The target is a bacterial protein annotated as a predicted transcriptional regulator.

Target sequence, possibly a single domain: MAIKRVVAWQIAQEMKAQHLSKTALAQKMHTSRAALNRLLDETDTSLTLTTLTSAAKALGKNLRIELA

Starting nanobody, numbered sequentially like the target: EVQLVESGGGLVQAGDSLRLSCTASGRTSSIVAMAWFRQAPGKEREFVSVILLGDGRTDYADSVRGRFSISADSAKNTVYLQMNSLKPEDTAVYYCAVVTLKPDTDDNTWTFKVHWGQGTQVTVSS

This is the structural model for those sequences.
Amino acid sequence: MAIKRVVAWQIAQEMKAQHLSKTALAQKMHTSRAALNRLLDETDTSLTLTTLTSAAKALGKNLRIELA
Amino acid sequence: EVQLVESGGGLVQAGDSLRLSCTASGRTSSIVAMAWFRQAPGKEREFVSVILLGDGRTDYADSVRGRFSISADSAKNTVYLQMNSLKPEDTAVYYCAVVTLKPDTDDNTWTFKVHWGQGTQVTVSS
């Protein structure tokens, strides 16, 4: 779904803004760097809103999605 | 609020090209992505393509990759879908969508909202 891809992209931009490595974010999320790479890959079919919410939370952000 | 106007649909033959356009108006400053979806008769609405306005990154559904191309004119708040080598299975109503992001600094919340157009019919005959 396009919204999940947009959220994943925003997470990546926030990582850059905070100067946070993939390894550091994966540690904050209690996951592997490989799992985080799959989360940020636009083609990963296992991408869930739960995982995206956890990544945003690790960056200090709450995630809200409003569907029309 | 954001309003979307799609155009460019029509009836064409297999192998033809069409270009769809969608213009956003209203509160457009918070738009972070523009996208196309489609819905064929009896099927669920499916993703076609997206463009991220921050860095110009694009993505496509596998069924259209290599044939369709998305682009945007940020000055006009307009997204285009160039559809080449059209097939009968591309027959659908094509919907423009935009995603807005409103960061709320009071509680560090990213609010993403999806806005939809009314759709434009594309019919590809063999």
């Amino acid at each position: 779904m396009a919204i999940k891809r947009v959220v994943a992209w925003q997470i990546a931009q926030e990582m850059k803004a905070q100067h946070l490595s993939k390894t550091a974010l994966a540690q904050k999320m209690h996951t592997s760097r490989a799992a985080l790479n799959r989360l940020l890959d636009e083609t990963d079919t296992s991408l869930t809103l739960t995982t995206l919410t956890s990544a945003a939370k690790a960056l200090g952000k709450n995630l809200r999605i409003e569907l029309a | 609020e954001v309003q979307l106007v799609e155009s460019g649909g029509g009836l064409v033959q297999a192998g033809d090209s069409l270009r769809l356009s969608c213009t956003a108006s209203g509160r457009t400053s918070s738009i972070v992505a523009m996208a196309w979806f489609r819905q064929a008769p009896g099927k669920e609405r499916e993703f076609v393509s997206v463009i991220l306005l921050g860095d110009g990154r694009t993505d496509y559904a596998d069924s259209v990759r290599g044939r369709f191309s998305i682009s945007a004119d940020s000055a006009k708040n307009t997204v285009y879908l160039q559809m080449n080598s059209l097939k009968p299975e591309d027959t659908a109503v094509y919907y423009c969508a935009v995603v807005t992001l409103k960061p709320d600094t009071d509680d560090n919340t990213w609010t993403f909202k999806v806005h939809w157009g009314q759709g434009t019919q594309v019919t590809v005959s063999s």

The structures here are computed rather than measured, so read every effect on binding as a prediction.

The first design, A33L + L52I + N108F + F112L, is predicted to be strongly deleterious. Originally, A33 and L52 lie against the target's V6, N108 pairs its backbone with target N62, and F112 in CDR3 nestles among target I3, V6, V7, Q10 and L63. The edited binder cannot be placed reliably. Losing the ring at 112 is a plausible cause, though the edits cannot be separated.

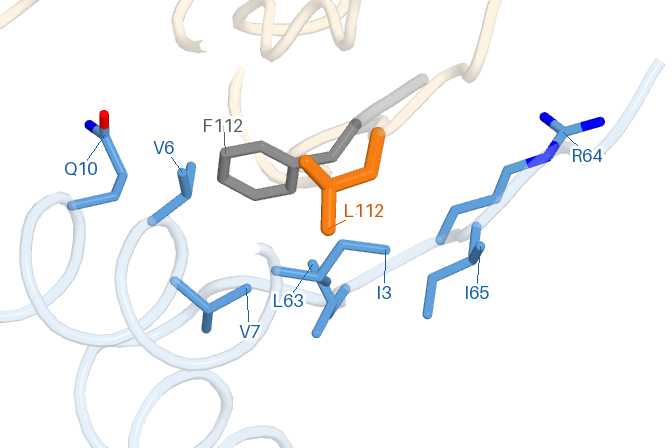
F112L beside target I3, V6, V7, Q10 and L63, with the old side chain gray, the new one orange and the target blue. Here and below, any dashes link polar atoms that lie close in one sampled model; the text counts only contacts that most of the models share.

V114R, in CDR3, outperforms the start in silico and becomes the current lead. Arginine keeps valine's backbone hydrogen bond to target E66 and also reaches target L67, while binder R57 gains contact with target E42. The longer side chain probably helps by covering more surface.

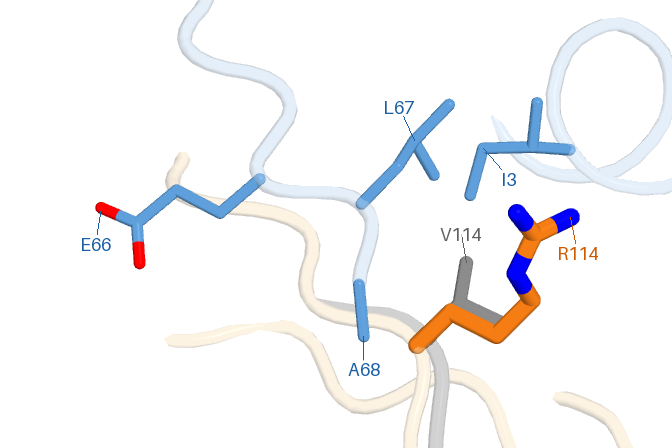
V114R with target I3, E66, L67 and A68.

G54S, in CDR2, is predicted to be neutral and is not kept. Glycine only grazes target W9, whereas serine's hydroxyl hydrogen bonds to target Q13. Binder V50 and R57 gain contact with W9, but D55 loses it and L52 leaves target V6, so gains and losses may cancel.

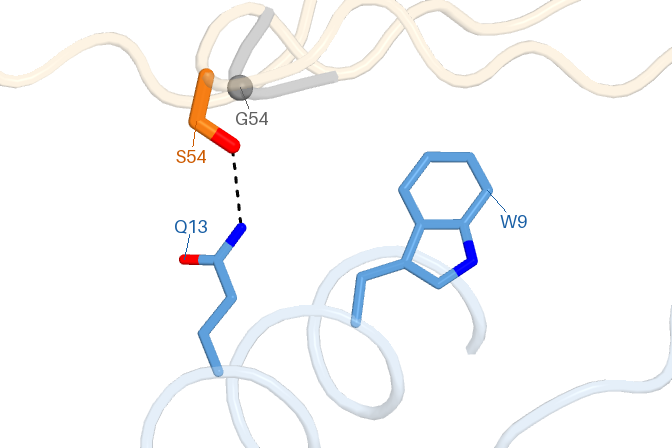
G54S with target W9 and Q13.

D55E + L101E + P103Y + K113R is predicted to be beneficial, and all four edits enter the current lead. Position 55 gives up its hydrogen bond to target W9 and rests against target Q13. In CDR3, E101 hydrogen bonds to target Q10, an amide that leucine merely touched, and Y103 reaches target K61 where proline had no steady partner. R113 preserves the salt bridge to target E66. Better matching of polar surfaces may explain the combined gain.

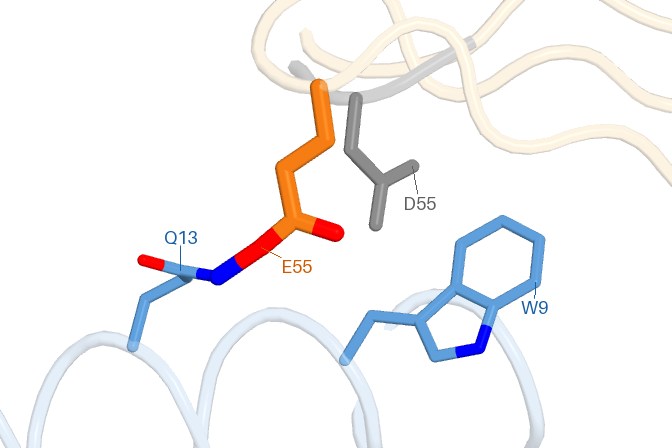
D55E with target W9 and Q13.

R57L + E101S + R114L underperforms the current lead by a wide margin in silico. L57 cannot form arginine's salt bridge to target E42 and hardly meets target W9, while S101 appears too short to reach target Q10. L114 keeps the backbone bond and adds target I3, but that greasy contact evidently does not rescue the design.

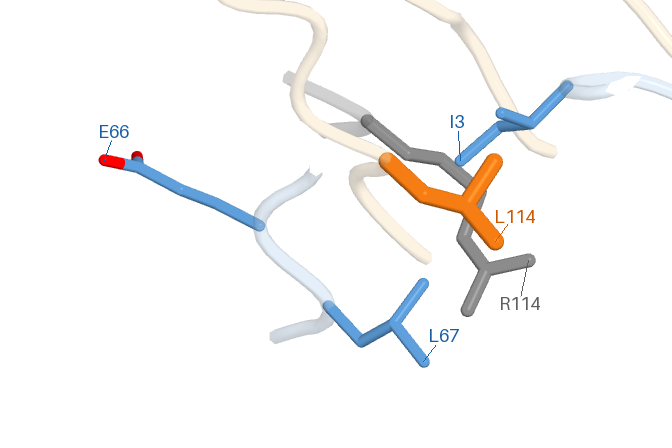
R114L with target I3, E66 and L67.

L52I + R57H + D107E is also predicted to be very harmful. I52 still touches target W9, and E107 keeps the backbone bond to target N62. H57 trades the salt bridge with target E42 for a hydrogen bond and leaves W9. Elsewhere, binder E55 and E101 lose target Q13 and Q10, suggesting that small substitutions can unsettle a broader stretch of interface.

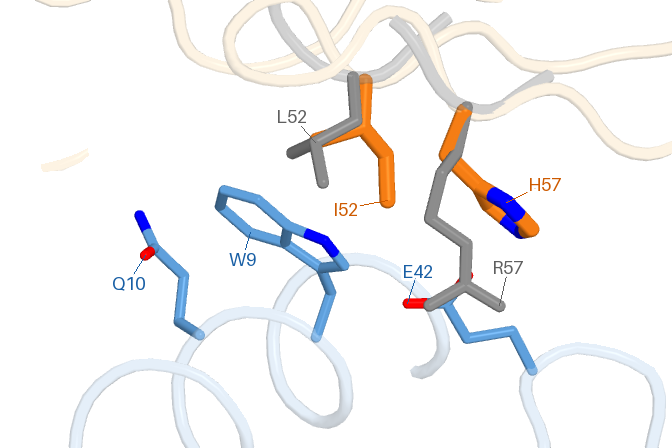
R57H and L52I with target W9, Q10 and E42.

V32A + E55D + F112I + R114N is far inferior by the score. A32 in CDR1 shifts from target Q10 to V6, D55 returns to target W9, and N114 adds a hydrogen bond to the backbone of target A68. I112 keeps its backbone pairing but touches target I3 and I65 instead of V7, Q10 and L63. A branched side chain may fill the ring's space poorly.

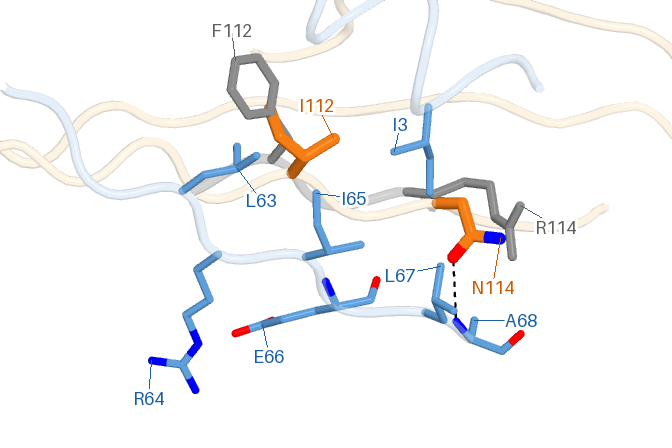
F112I and R114N with target I3, L63, R64, I65, E66, L67 and A68.

R57H + T109Q + T111W + F112Y is predicted to be severely damaging. In the current lead, R57 pairs with target E42, both threonines lie against target R64, and F112 sits by target V7 and L63. Enlarging three nearby CDR3 residues could crowd the target's strand, but the model yields no trustworthy complex in which to check.

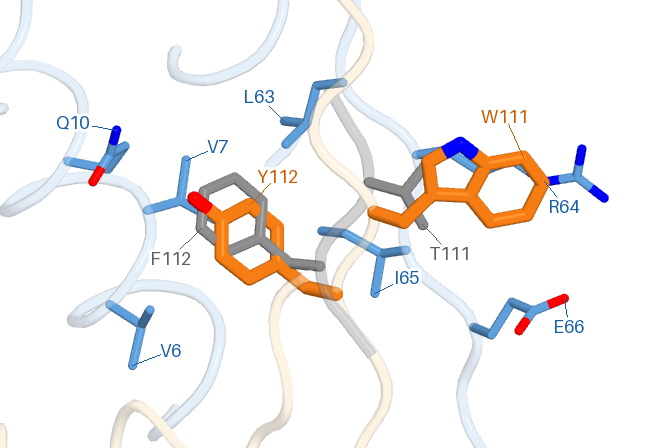
F112Y and T111W with target V6, V7, Q10, L63, R64, I65 and E66.

G54S + V99I + N108H is superior by the score and becomes the current lead. S54 again bonds to target Q13, and H108 retains the backbone pairing with target N62. I99 in CDR3, slightly larger than valine, adds target A2 to its contacts with I3 and V6, while binder V50 gains A2 and F112 gains I3. Since G54S alone was neutral earlier, fuller hydrophobic packing is an attractive, unproven explanation.

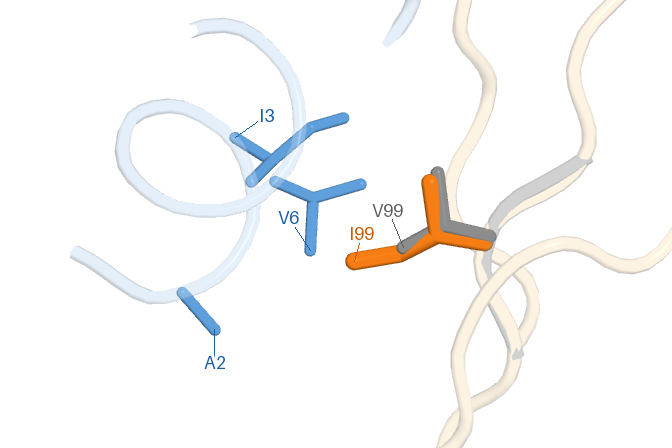
V99I with target A2, I3 and V6.

E101D + Y103V + F112P + R114Q is predicted to be highly deleterious. D101 still bonds to target Q10, but V103 loses target K61 and Q114 loses target E66 and L67. Proline has no backbone NH to donate, and position 112 no longer pairs with target R64 and E66. Together these changes probably unzip CDR3 from the target's strand.

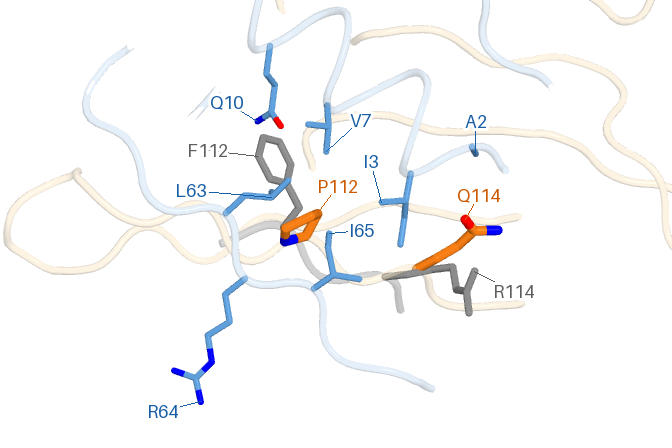
F112P and R114Q with target A2, I3, V7, Q10, L63, R64 and I65.

In silico, E101Y + H108G + W110L + R113I greatly underperforms the current lead, and its placement on the target is uncertain. The edits replace side chains that met target Q10 and E66 and put flexible glycine opposite target N62. They also remove the large ring of W110, which spans target Q10, I11, E14, A56 and K61, a space leucine is unlikely to fill.

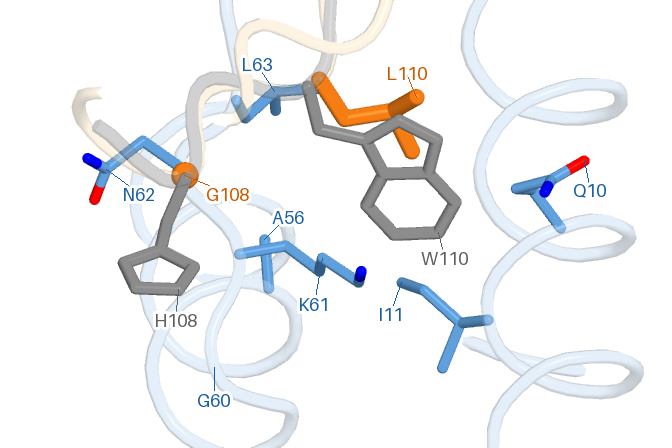
W110L and H108G with target Q10, I11, A56, G60, K61, N62 and L63.

R57G + H108G + R113E is predicted to be harmful. G57 gives up target W9 and E42, although G108 keeps the backbone bond to target N62. E113 puts a negative charge next to target E66, where arginine offered a positive one. Repulsion and lost packing could both contribute.

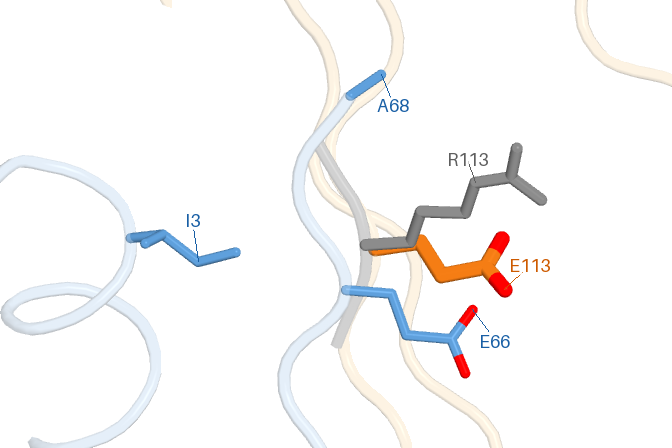
R113E with target I3, E66 and A68.

By the score, E55D + E101G + R114E is much inferior to the current lead. The shortened residues at 55 and 101 lose their hydrogen bonds to target Q13 and Q10. E114 leaves target E66 and L67 for the backbone of A2 and I3, perhaps pushed away by the like charge of E66.

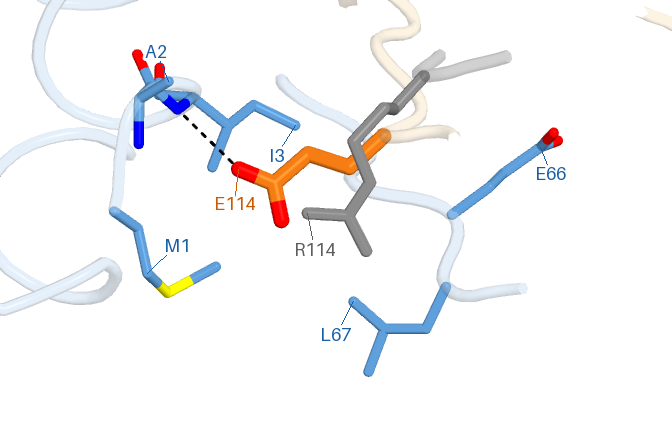
R114E with target M1, A2, I3, E66 and L67.

D107K + T109D + F112Y is predicted to be very damaging. K107 still bonds to target N62, D109 still touches target R64, and Y112 keeps phenylalanine's partners, so the contacts at the edited sites do not explain the drop. Tyrosine's hydroxyl may suit this largely nonpolar site poorly. Elsewhere, binder R114 loses its backbone bond to target E66, and W110 loses target Q10.

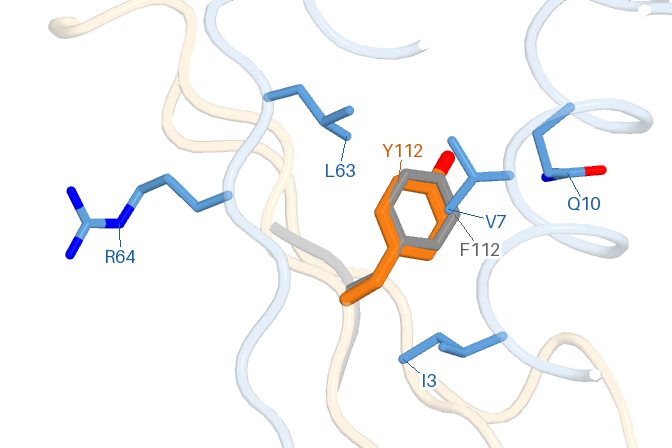
F112Y with target I3, V7, Q10, L63 and R64.

E55D + Y103D + H108N + R114Q underperforms heavily in silico. D55 only brushes target Q13, and D103 loses target K61 despite their opposite charges. N108 keeps its backbone bond, but Q114 swaps target E66 and L67 for the backbone of I3. Binder S54 and D107 also lose hydrogen bonds, hinting at a shifted fit.

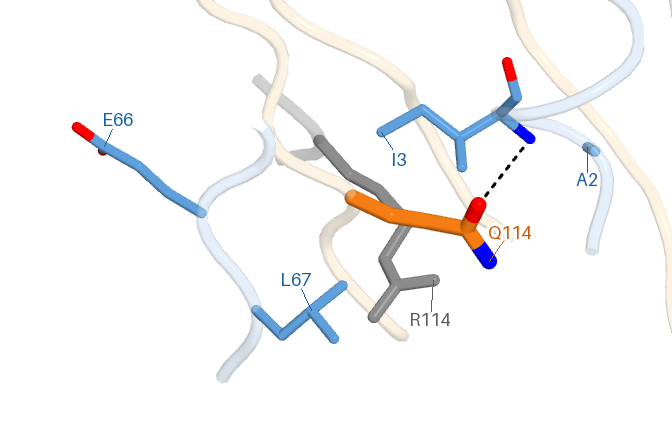
R114Q with target A2, I3, E66 and L67.

R57N is predicted to be harmless but no better, so the current lead stays. Asparagine still touches target W9 and replaces the salt bridge to target E42 with a hydrogen bond, while binder S54 and E55 lose their bonds to target Q13. A positive charge at 57 therefore seems dispensable, which cautions against blaming earlier losses on that salt bridge alone.

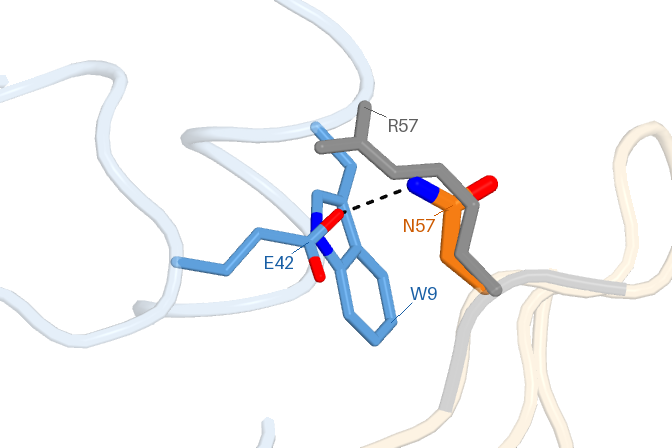
R57N with target W9 and E42.

S54D + D59E + D107W is inferior by the score. D54 loses serine's bond to target Q13, and W107 only maintains the backbone bond to target N62. E59 stays against target W9 but loses the salt bridge to target R5. Its charge is unchanged, so that pairing may depend on side-chain length.

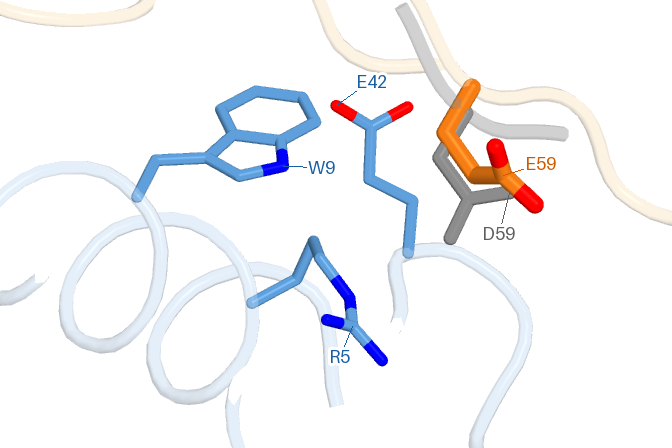
D59E with target R5, W9 and E42.

L52I + W110L + R114F is predicted to be strongly deleterious, with no dependable binding arrangement emerging. The replaced residues touched target W9, the site around I11 and A56, and L67, respectively. Shrinking W110 is again a suspect, but L52I has also appeared only in much poorer designs.

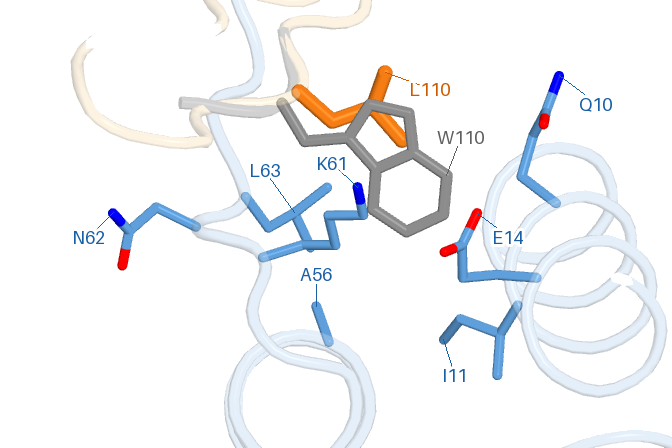
W110L with target Q10, I11, E14, A56, K61, N62 and L63.

The best design overall carries G54S + D55E + V99I + L101E + P103Y + N108H + K113R + V114R. It far outperforms the start in silico, and its interface is modeled with confidence.

Final sequence: EVQLVESGGGLVQAGDSLRLSCTASGRTSSIVAMAWFRQAPGKEREFVSVILLSEGRTDYADSVRGRFSISADSAKNTVYLQMNSLKPEDTAVYYCAVITEKYDTDDHTWTFRRHWGQGTQVTVSS

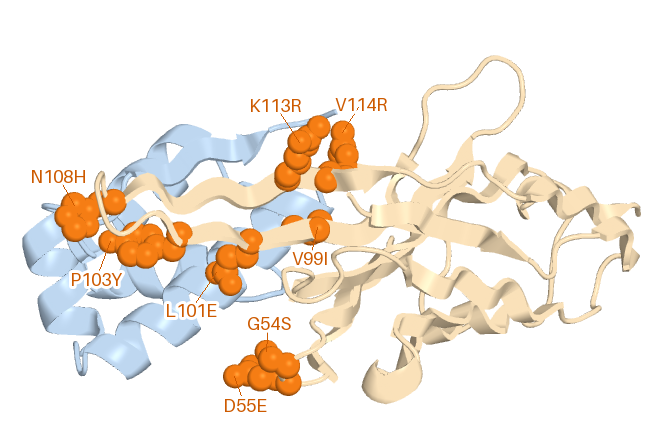
The whole final complex, with the target pale blue, the binder pale orange and side chains that differ from the start as orange spheres.

The predictions favor a binder whose CDR3 pairs backbone to backbone with target N62, R64 and E66, through positions 108, 110, 112 and 114. They favor tryptophan at 110 and phenylalanine at 112, lodged between the target's helix and strand. Every design replacing either ring scores far worse, though always alongside other edits. Arginine at 114, reaching target L67, is the one edit shown to help in isolation.

Around that core, the preferred design covers target A2, I3 and V6 with isoleucine at 99, and target W9 with V50, L52 and R57. Its polar partners are E101 for target Q10, S54 and E55 for Q13, and D59 for R5, while Y103 lies against target K61. Either arginine or asparagine at 57 can serve target E42. The models argue against proline in the paired strand, acidic residues at 113 or 114 near target E66, and side chains too short to reach the target's glutamines.